The starting design is a nanobody that sits against the helices and loops of its target, a 5'-deoxynucleotidase from Hyphomicrobiales.

Starting design: QVQLVESGGGLVQPGGSLRLSCAASGFTLSTAASSWVRQAPGEGFEWVSSIHRGGIITDGDSAKGRFTTSRDDAKNTLYLQMSNLQPEDTGVYYCATFWRDDRSQAYFSWGQGTQVTVSS

Target: MKAELDKATIAGIFDFLRQSGDLKDTLRSGFTNAGAQESTAEHSWRLALLVIALEPYFDGLDTSRMLKMAILHDLGEAVTGDVPAIHQSGDPDIRRMAERDAVAMLSEFLPECVGETVKAIAAEYDAGESHEAAMMKGLDKLETIFQHATGENPPDFDYAFNLDYGAHWTRDDALLAKLRRYVDSLTRARMTVAEGSES

Folding the sequences together gives this model.
């Protein structure tokens, strides 16, 4: 049974868009080809493109759900920002609960059934246990490393860190491992250029 | 120096009330997203409530109808007014905050907690 689409429901949906639109202003550590700092919205969009491009190579996975994961996986950063590990203190369980609340707060603007779906997809991704979620965790790391390897980065950018970043998410799946080897070759090429430059 | 300091906990009988405070220093709460989280003895953490930028409040199931979250911007202090307390509300209460510095860098911080004990 659907909720009625009335003025309050419409206003809620557009409030959800306004609040989640802060992802366009949430900056990540990667840089675009033109040297602009990447937003979380741009990352999420390109992660969805990667899902689309790889669809023929997924074996029995729900790609519609994976596309929703791509769009939604960092939704809470509209509230929290992209907090680097060095800027975190205290118990990680408390931080994860506050991040979960950020998604729940945004979901309250939506019709109840839609809000529950958003929360469920975000929780499935966070847990990383379903085949779709585990694949998406790996693809998320690959998209991030690819952005780092190809962007117009500042001179002191640390490429070597990415060779180990998220490795456990890409190690055990044959498709992800193949993709990881390709992306790591791009990382190593940037390390060679960086090492050839006067430091 | 960034600090979050919870206070106001104590021993109270069932049906009683307490007001918890979380004093913040080193950043501004009015632009942050702040939460109350609690941990009962031998249990995991439970989210209680949050107050977000613009004063938007979200309540967990345990808070609805009994707890009121508020923020005093002049004192840079977060409050949790608890009423009709029951033994299952016993635990350590923490305030936790996502905040941004003057360069828009994002941080997560939390305090040491304050003990609430509801016992006859």
């Amino acid at each position: 049974m659907k909720a009625e689409l009335d003025k309050a429901t419409i206003a809620g949906i557009f409030d959800f868009l306004r609040q989640s639109g802060d992802l366009k202003d949430t900056l990540r550590s990667g840089f675009t080809n033109a040297g602009a700092q990447e937003s979380t919205a741009e990352h999420s969009w390109r992660l969805a493109l990667l899902v689309i491009a790889l669809e023929p190579y997924f074996d029995g996975l729900d790609t519609s759900r994976m596309l929703k994961m791509a769009i939604l996986h960092d939704l809470g950063e509209a509230v929290t920002g992209d907090v680097p590990a060095i800027h975190q203190s205290g118990d990680p369980d408390i931080r994860r609960m506050a991040e979960r609340d950020a998604v729940a707060m945004l979901s309250e603007f939506l019709p109840e059934c839609v809000g529950e779906t958003v929360k469920a997809i975000a929780a499935e991704y966070d847990a990383g246990e379903s085949h779709e979620a585990a694949m998406m965790k790996g693809l998320d790391k690959l998209e991030t490393i690819f952005q780092h390897a190809t962007g117009e980065n500042p001179p002191d950018f640390d490429y070597a860190f990415n060779l180990d970043y998220g490795a456990h998410w890409t190690r055990d799946d044959a498709l992800l491992a193949k993709l990881r080897r390709y992306v790591d070759s791009l990382t190593r090429a940037r390390m060679t250029v960086a090492e050839g430059s006067e430091s | 120096q960034v600090q979050l300091v919870e206070s106001g906990g104590g021993l109270v009988q069932p049906g009683g009330s307490l007001r918890l405070s979380c004093a913040a220093s080193g950043f501004t709460l009015s632009t942050a997203a702040s939460s109350w989280v609690r941990q009962a003895p031998g249990e995991g953490f439970e989210w209680v409530s949050s107050i977000h930028r613009g004063g938007i409040i979200t309540d967990g199931d345990s808070a609805k109808g009994r707890f009121t979250t508020s923020r005093d911007d002049a004192k840079n202090t977060l409050y949790l007014q608890m009423s009709n307390l029951q033994p299952e509300d016993t635990g350590v209460y923490y305030c936790a905050t996502f905040w941004r510095d003057d360069r828009s860098q994002a941080y997560f911080s939390w305090g040491q907690g304050t003990q609430v004990t509801v016992s006859s």

Numbering runs sequentially along each chain, not by an antibody scheme. The binder's CDR3 follows the target loop from G81 to S89, CDR2 meets target D22, D101 and M105, and framework side chains cover target I94. All structures and effects here come from computation rather than experiment. Each new design mutates the best binder so far, called the template.

True or false: A to Y at position 33, together with R to Q at position 100, weakens predicted binding? In CDR1, A33 only grazes target V79, while R100 in CDR3 brushes target T26 and E77 to G81. False: predicted binding strengthens, and this design becomes the template. Y33 rests on target V79 and A102 and hydrogen bonds to D101 and the backbone of A98 and A102, while Q100 hardly makes contact. Tyrosine plausibly fills a gap, but this design cannot separate the two mutations.

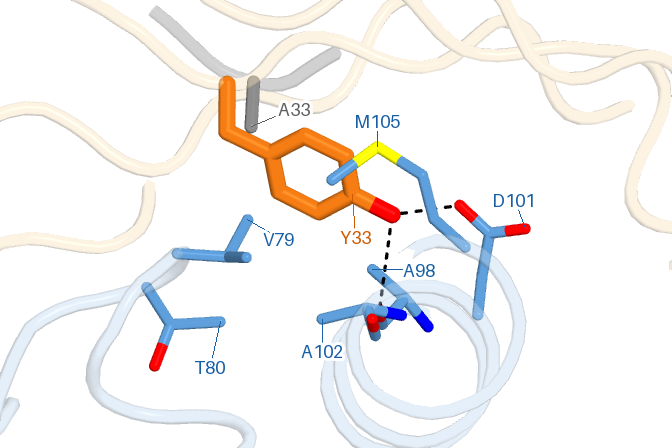
A to Y at position 33, with the old side chain gray, the new one orange, and target residues including V79, A98, D101 and A102 blue. Only one of the repeated predictions is pictured each time, with dashes for its possible hydrogen bonds; the text counts only contacts that most of the models share.

Does Y to K at position 33, replacing the ring against target V79 and A102, sacrifice predicted strength? Yes, a great deal. No reliable pose emerges, but a flexible, charged lysine presumably cannot supply tyrosine's flat packing surface, even with acidic target D101 nearby.

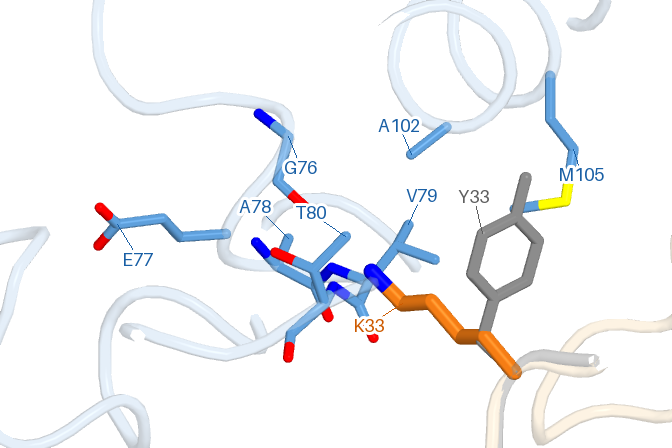
Y to K at position 33, overlaid on the earlier pose near target V79, T80 and A102.

Which is predicted to bind more strongly, the template or a design with F to G at position 108? This CDR3 phenylalanine lies against target I94 and R95, and its backbone pairs with those of H87 and S89. The template wins by far. The variant cannot be placed with confidence; losing the side chain probably removes packing and loosens the backbone.

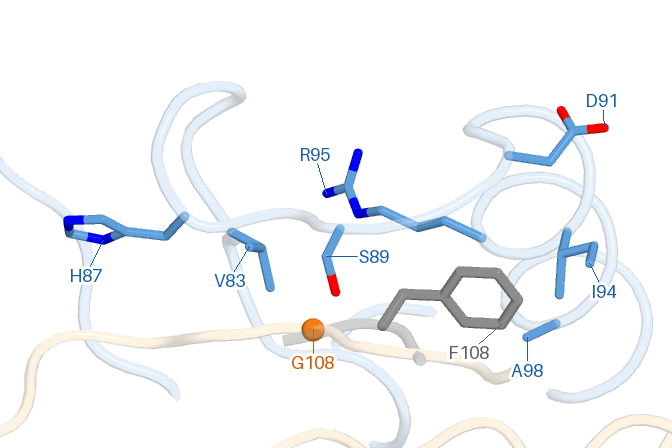
F to G at position 108, with target H87, S89, I94 and R95.

True or false: Y to K at position 33 plus H to Y at position 52 makes a weaker binder in the model? Y33 hydrogen bonds to target D101, and H52 in CDR2 touches target V79 and M105. True: modelled binding is far weaker, and the pose is uncertain. Lysine alone causes a large loss, so this says little about Y52.

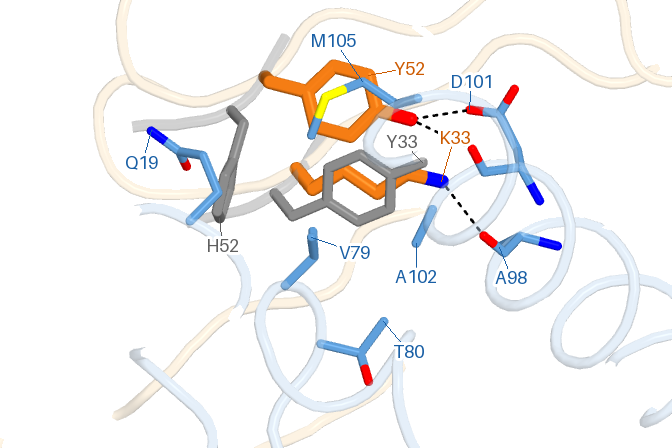
Y to K at position 33 and H to Y at position 52, with target V79, D101 and M105.

Does H to M at position 52 cost predicted strength, given the histidine's contacts with target V79 and M105? Yes, it does. Methionine keeps target M105 and reaches Q19 but leaves V79, and binder I56 loses its own contact with M105. A flat ring may suit this spot better than a flexible chain.

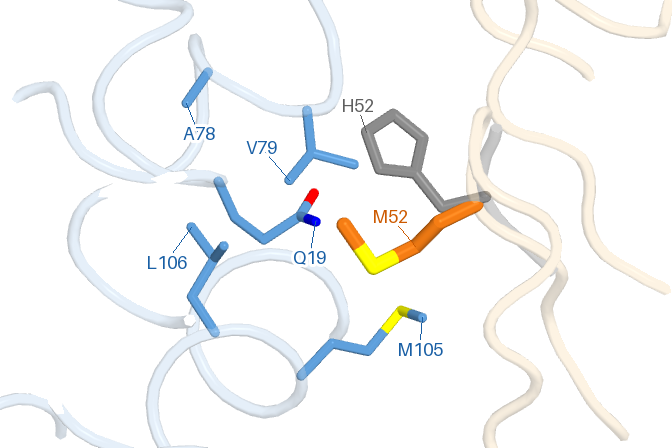
H to M at position 52, with target Q19, V79 and M105.

How does F to E at position 108, replacing the ring on target I94 and R95, rank against the template? The variant is predicted to bind more strongly and becomes the template. Glutamate keeps the backbone pairing with target H87, hydrogen bonds to S89 and forms a salt bridge with R95. That charge pairing likely outweighs the lost ring, though contacts also shift around binder Y33, W47 and H52.

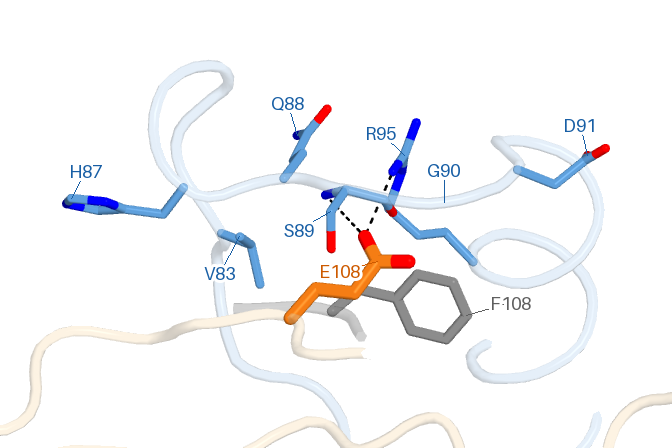
F to E at position 108, with target H87, S89 and R95.

True or false: R to Y at position 53, where CDR2 forms a salt bridge with target D22, lowers expected affinity? True, and sharply. Tyrosine still hydrogen bonds to target D22 and leans on Q19, but a neutral hydroxyl seems a poor substitute for a positive charge.

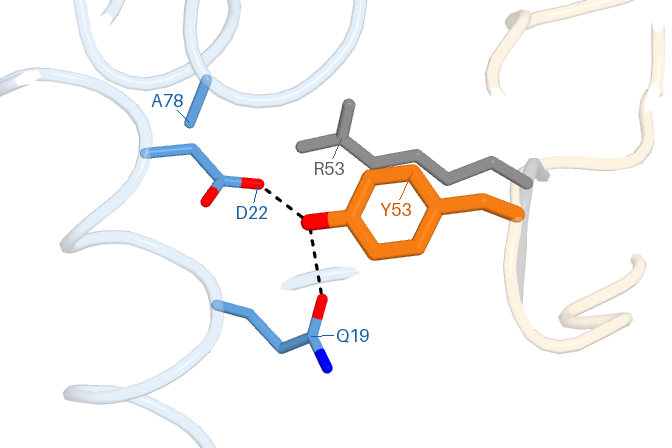
R to Y at position 53, with target Q19, D22 and A78.

Does A to N at position 106, where CDR3 nestles against target G81 and V83, give up computed strength? No, it stays about the same, and the template keeps alanine. Asparagine retains both contacts and its backbone hydrogen bonds to target H87, while binder Q105 leaves target P84. The gain and loss may cancel.

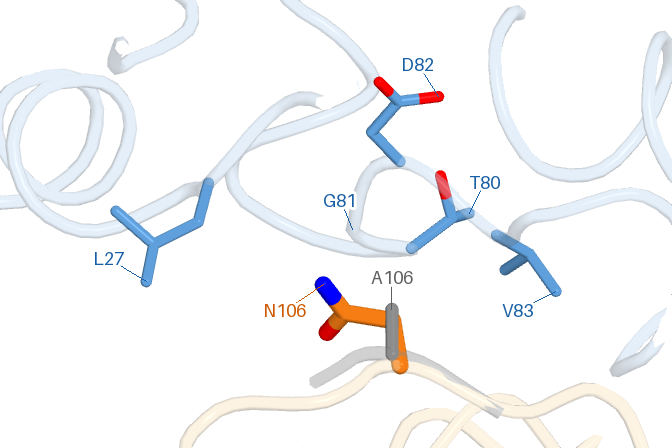
A to N at position 106, with target G81, D82 and V83.

Which binds better in the model, the template or a design with Y to W at position 33? The tyrosine now contacts target V79, A98 and D101, hydrogen bonding to the last. The template is far ahead. Tryptophan keeps V79 and A98 but loses D101, and binder Y107 and E108 lose contacts along the target's H87 to S89 stretch. The larger ring may push the binder out of register.

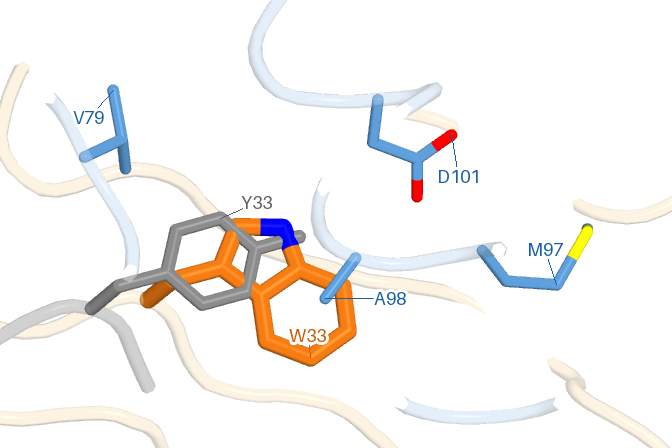
Y to W at position 33, with target V79, A98 and D101.

True or false: A to M at position 106, beside target G81 and V83, weakens predicted binding? True, it does. Methionine adds contact with target D82 and a backbone hydrogen bond to H87, while binder Q105 loses target P84. Asparagine makes nearly the same trade without penalty, so the contacts do not explain this loss.

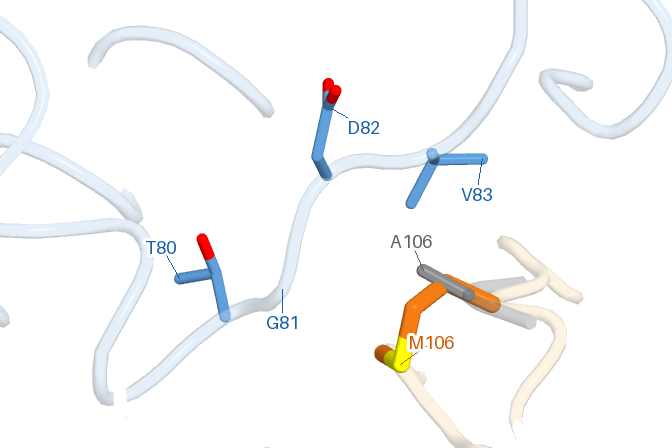
A to M at position 106, with target G81, D82 and V83.

Does A to V at position 106, enlarging the methyl group on target G81 and V83, sacrifice modelled strength? Yes, heavily. Valine also reaches target D82, but binder E108 loses its backbone pairing with target H87, and binder Y33 and H52 stop packing against target D101. Branching right beside the backbone may distort CDR3 in a way asparagine and methionine do not.

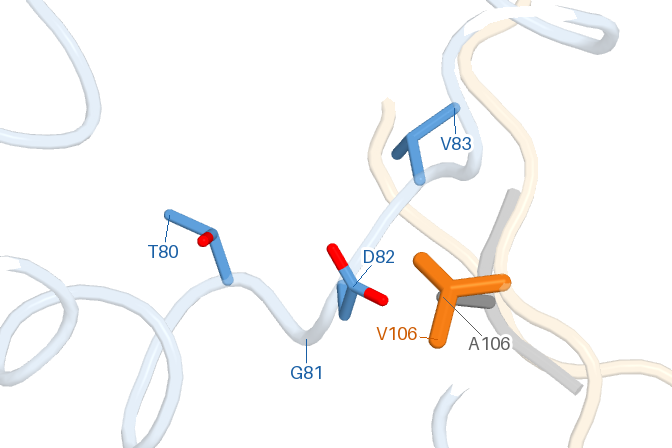
A to V at position 106, with target G81, D82 and V83.

Where does H to F at position 52 rank against the template, whose histidine touches target M105 and hydrogen bonds to D101? The variant has the stronger predicted binding and takes over as template. Phenylalanine gives up the hydrogen bond but spreads across target V79, D101, A102 and M105. This largely nonpolar patch appears to reward a broad aromatic face.

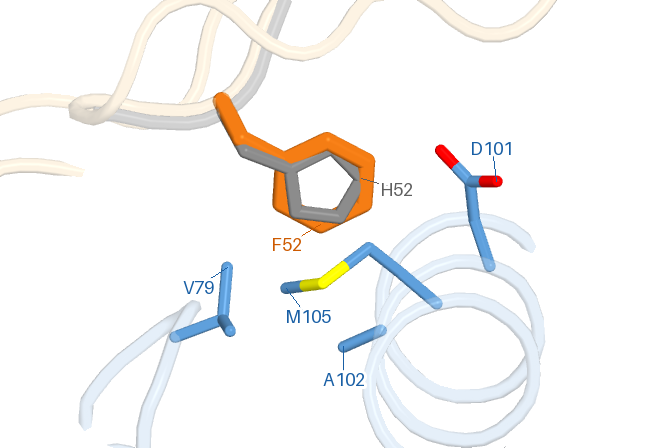
H to F at position 52, with target V79, D101, A102 and M105.

True or false: F to Y at position 52, on that same patch, reduces computed affinity? False: it hardly shifts, and the template keeps phenylalanine. Tyrosine holds target V79 and M105, exchanging D101 and A102 for a hydrogen bond to the backbone of A78. The shared ring is probably what matters.

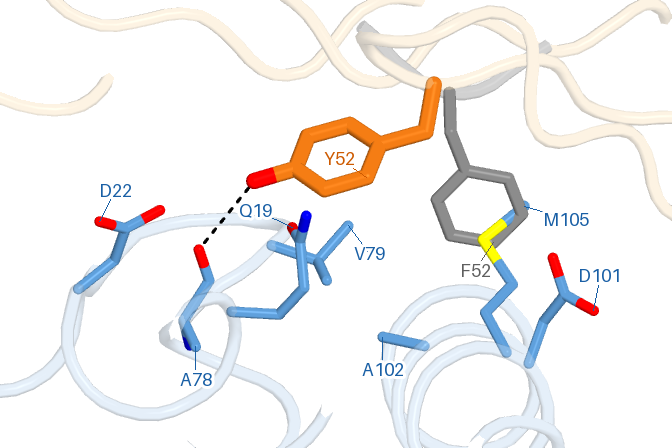
F to Y at position 52, with target A78, V79 and M105.

Does Q to R at position 100 cost predicted strength, when the glutamine only skims target D25, T26 and G81? No, predicted strength improves, and the restored arginine enters the template. It now lies on target T26 and hydrogen bonds to it and to the backbone of D25, E77 and A78. Its long reach and hydrogen-donating tip likely suit those carbonyls. This suggests that Y33 drives the gain from the opening pair of mutations, although the surrounding binder now differs.

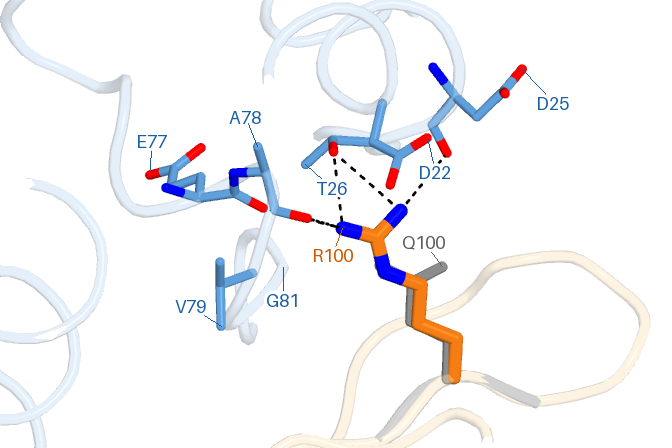
Q to R at position 100, with target D25, T26, E77 and A78.

Which is expected to bind more tightly, the template or a design with E to D at position 108? The glutamate bridges to target R95 while its backbone holds H87 and S89. The template leads by a wide margin. The variant has no dependable pose, but aspartate may be too short to reach R95 while those backbone bonds stay intact.

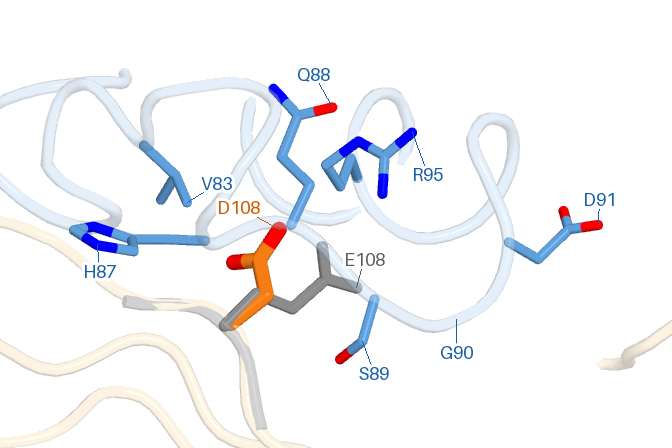
E to D at position 108, overlaid on the earlier pose near target H87, S89 and R95.

The best design overall carries A to Y at position 33, H to F at position 52 and F to E at position 108. Its interface is confidently modelled, and its predicted binding is far stronger than at the start.

Final design: QVQLVESGGGLVQPGGSLRLSCAASGFTLSTAYSSWVRQAPGEGFEWVSSIFRGGIITDGDSAKGRFTTSRDDAKNTLYLQMSNLQPEDTGVYYCATFWRDDRSQAYESWGQGTQVTVSS

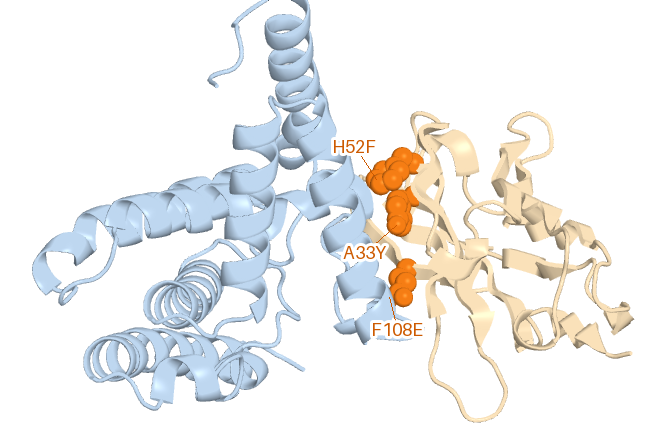
The whole final complex, with the target pale blue, the binder pale orange and the changed side chains Y33, F52 and E108 as orange spheres.

For this target, the predictions favor tyrosine at binder position 33, packing against target V79 and bonding to D101, and phenylalanine or tyrosine at 52, covering target V79 and M105. Around those rings they favor long charged side chains: arginine at 53 for target D22, arginine at 100 for target T26 and nearby backbone, and glutamate at 108 for target R95. Position 106 does best with alanine or asparagine, with CDR3 keeping its backbone pairing to target H87. The predictions argue against lysine or tryptophan at 33, methionine at 52, tyrosine at 53, methionine or especially valine at 106, and glycine or aspartate at 108.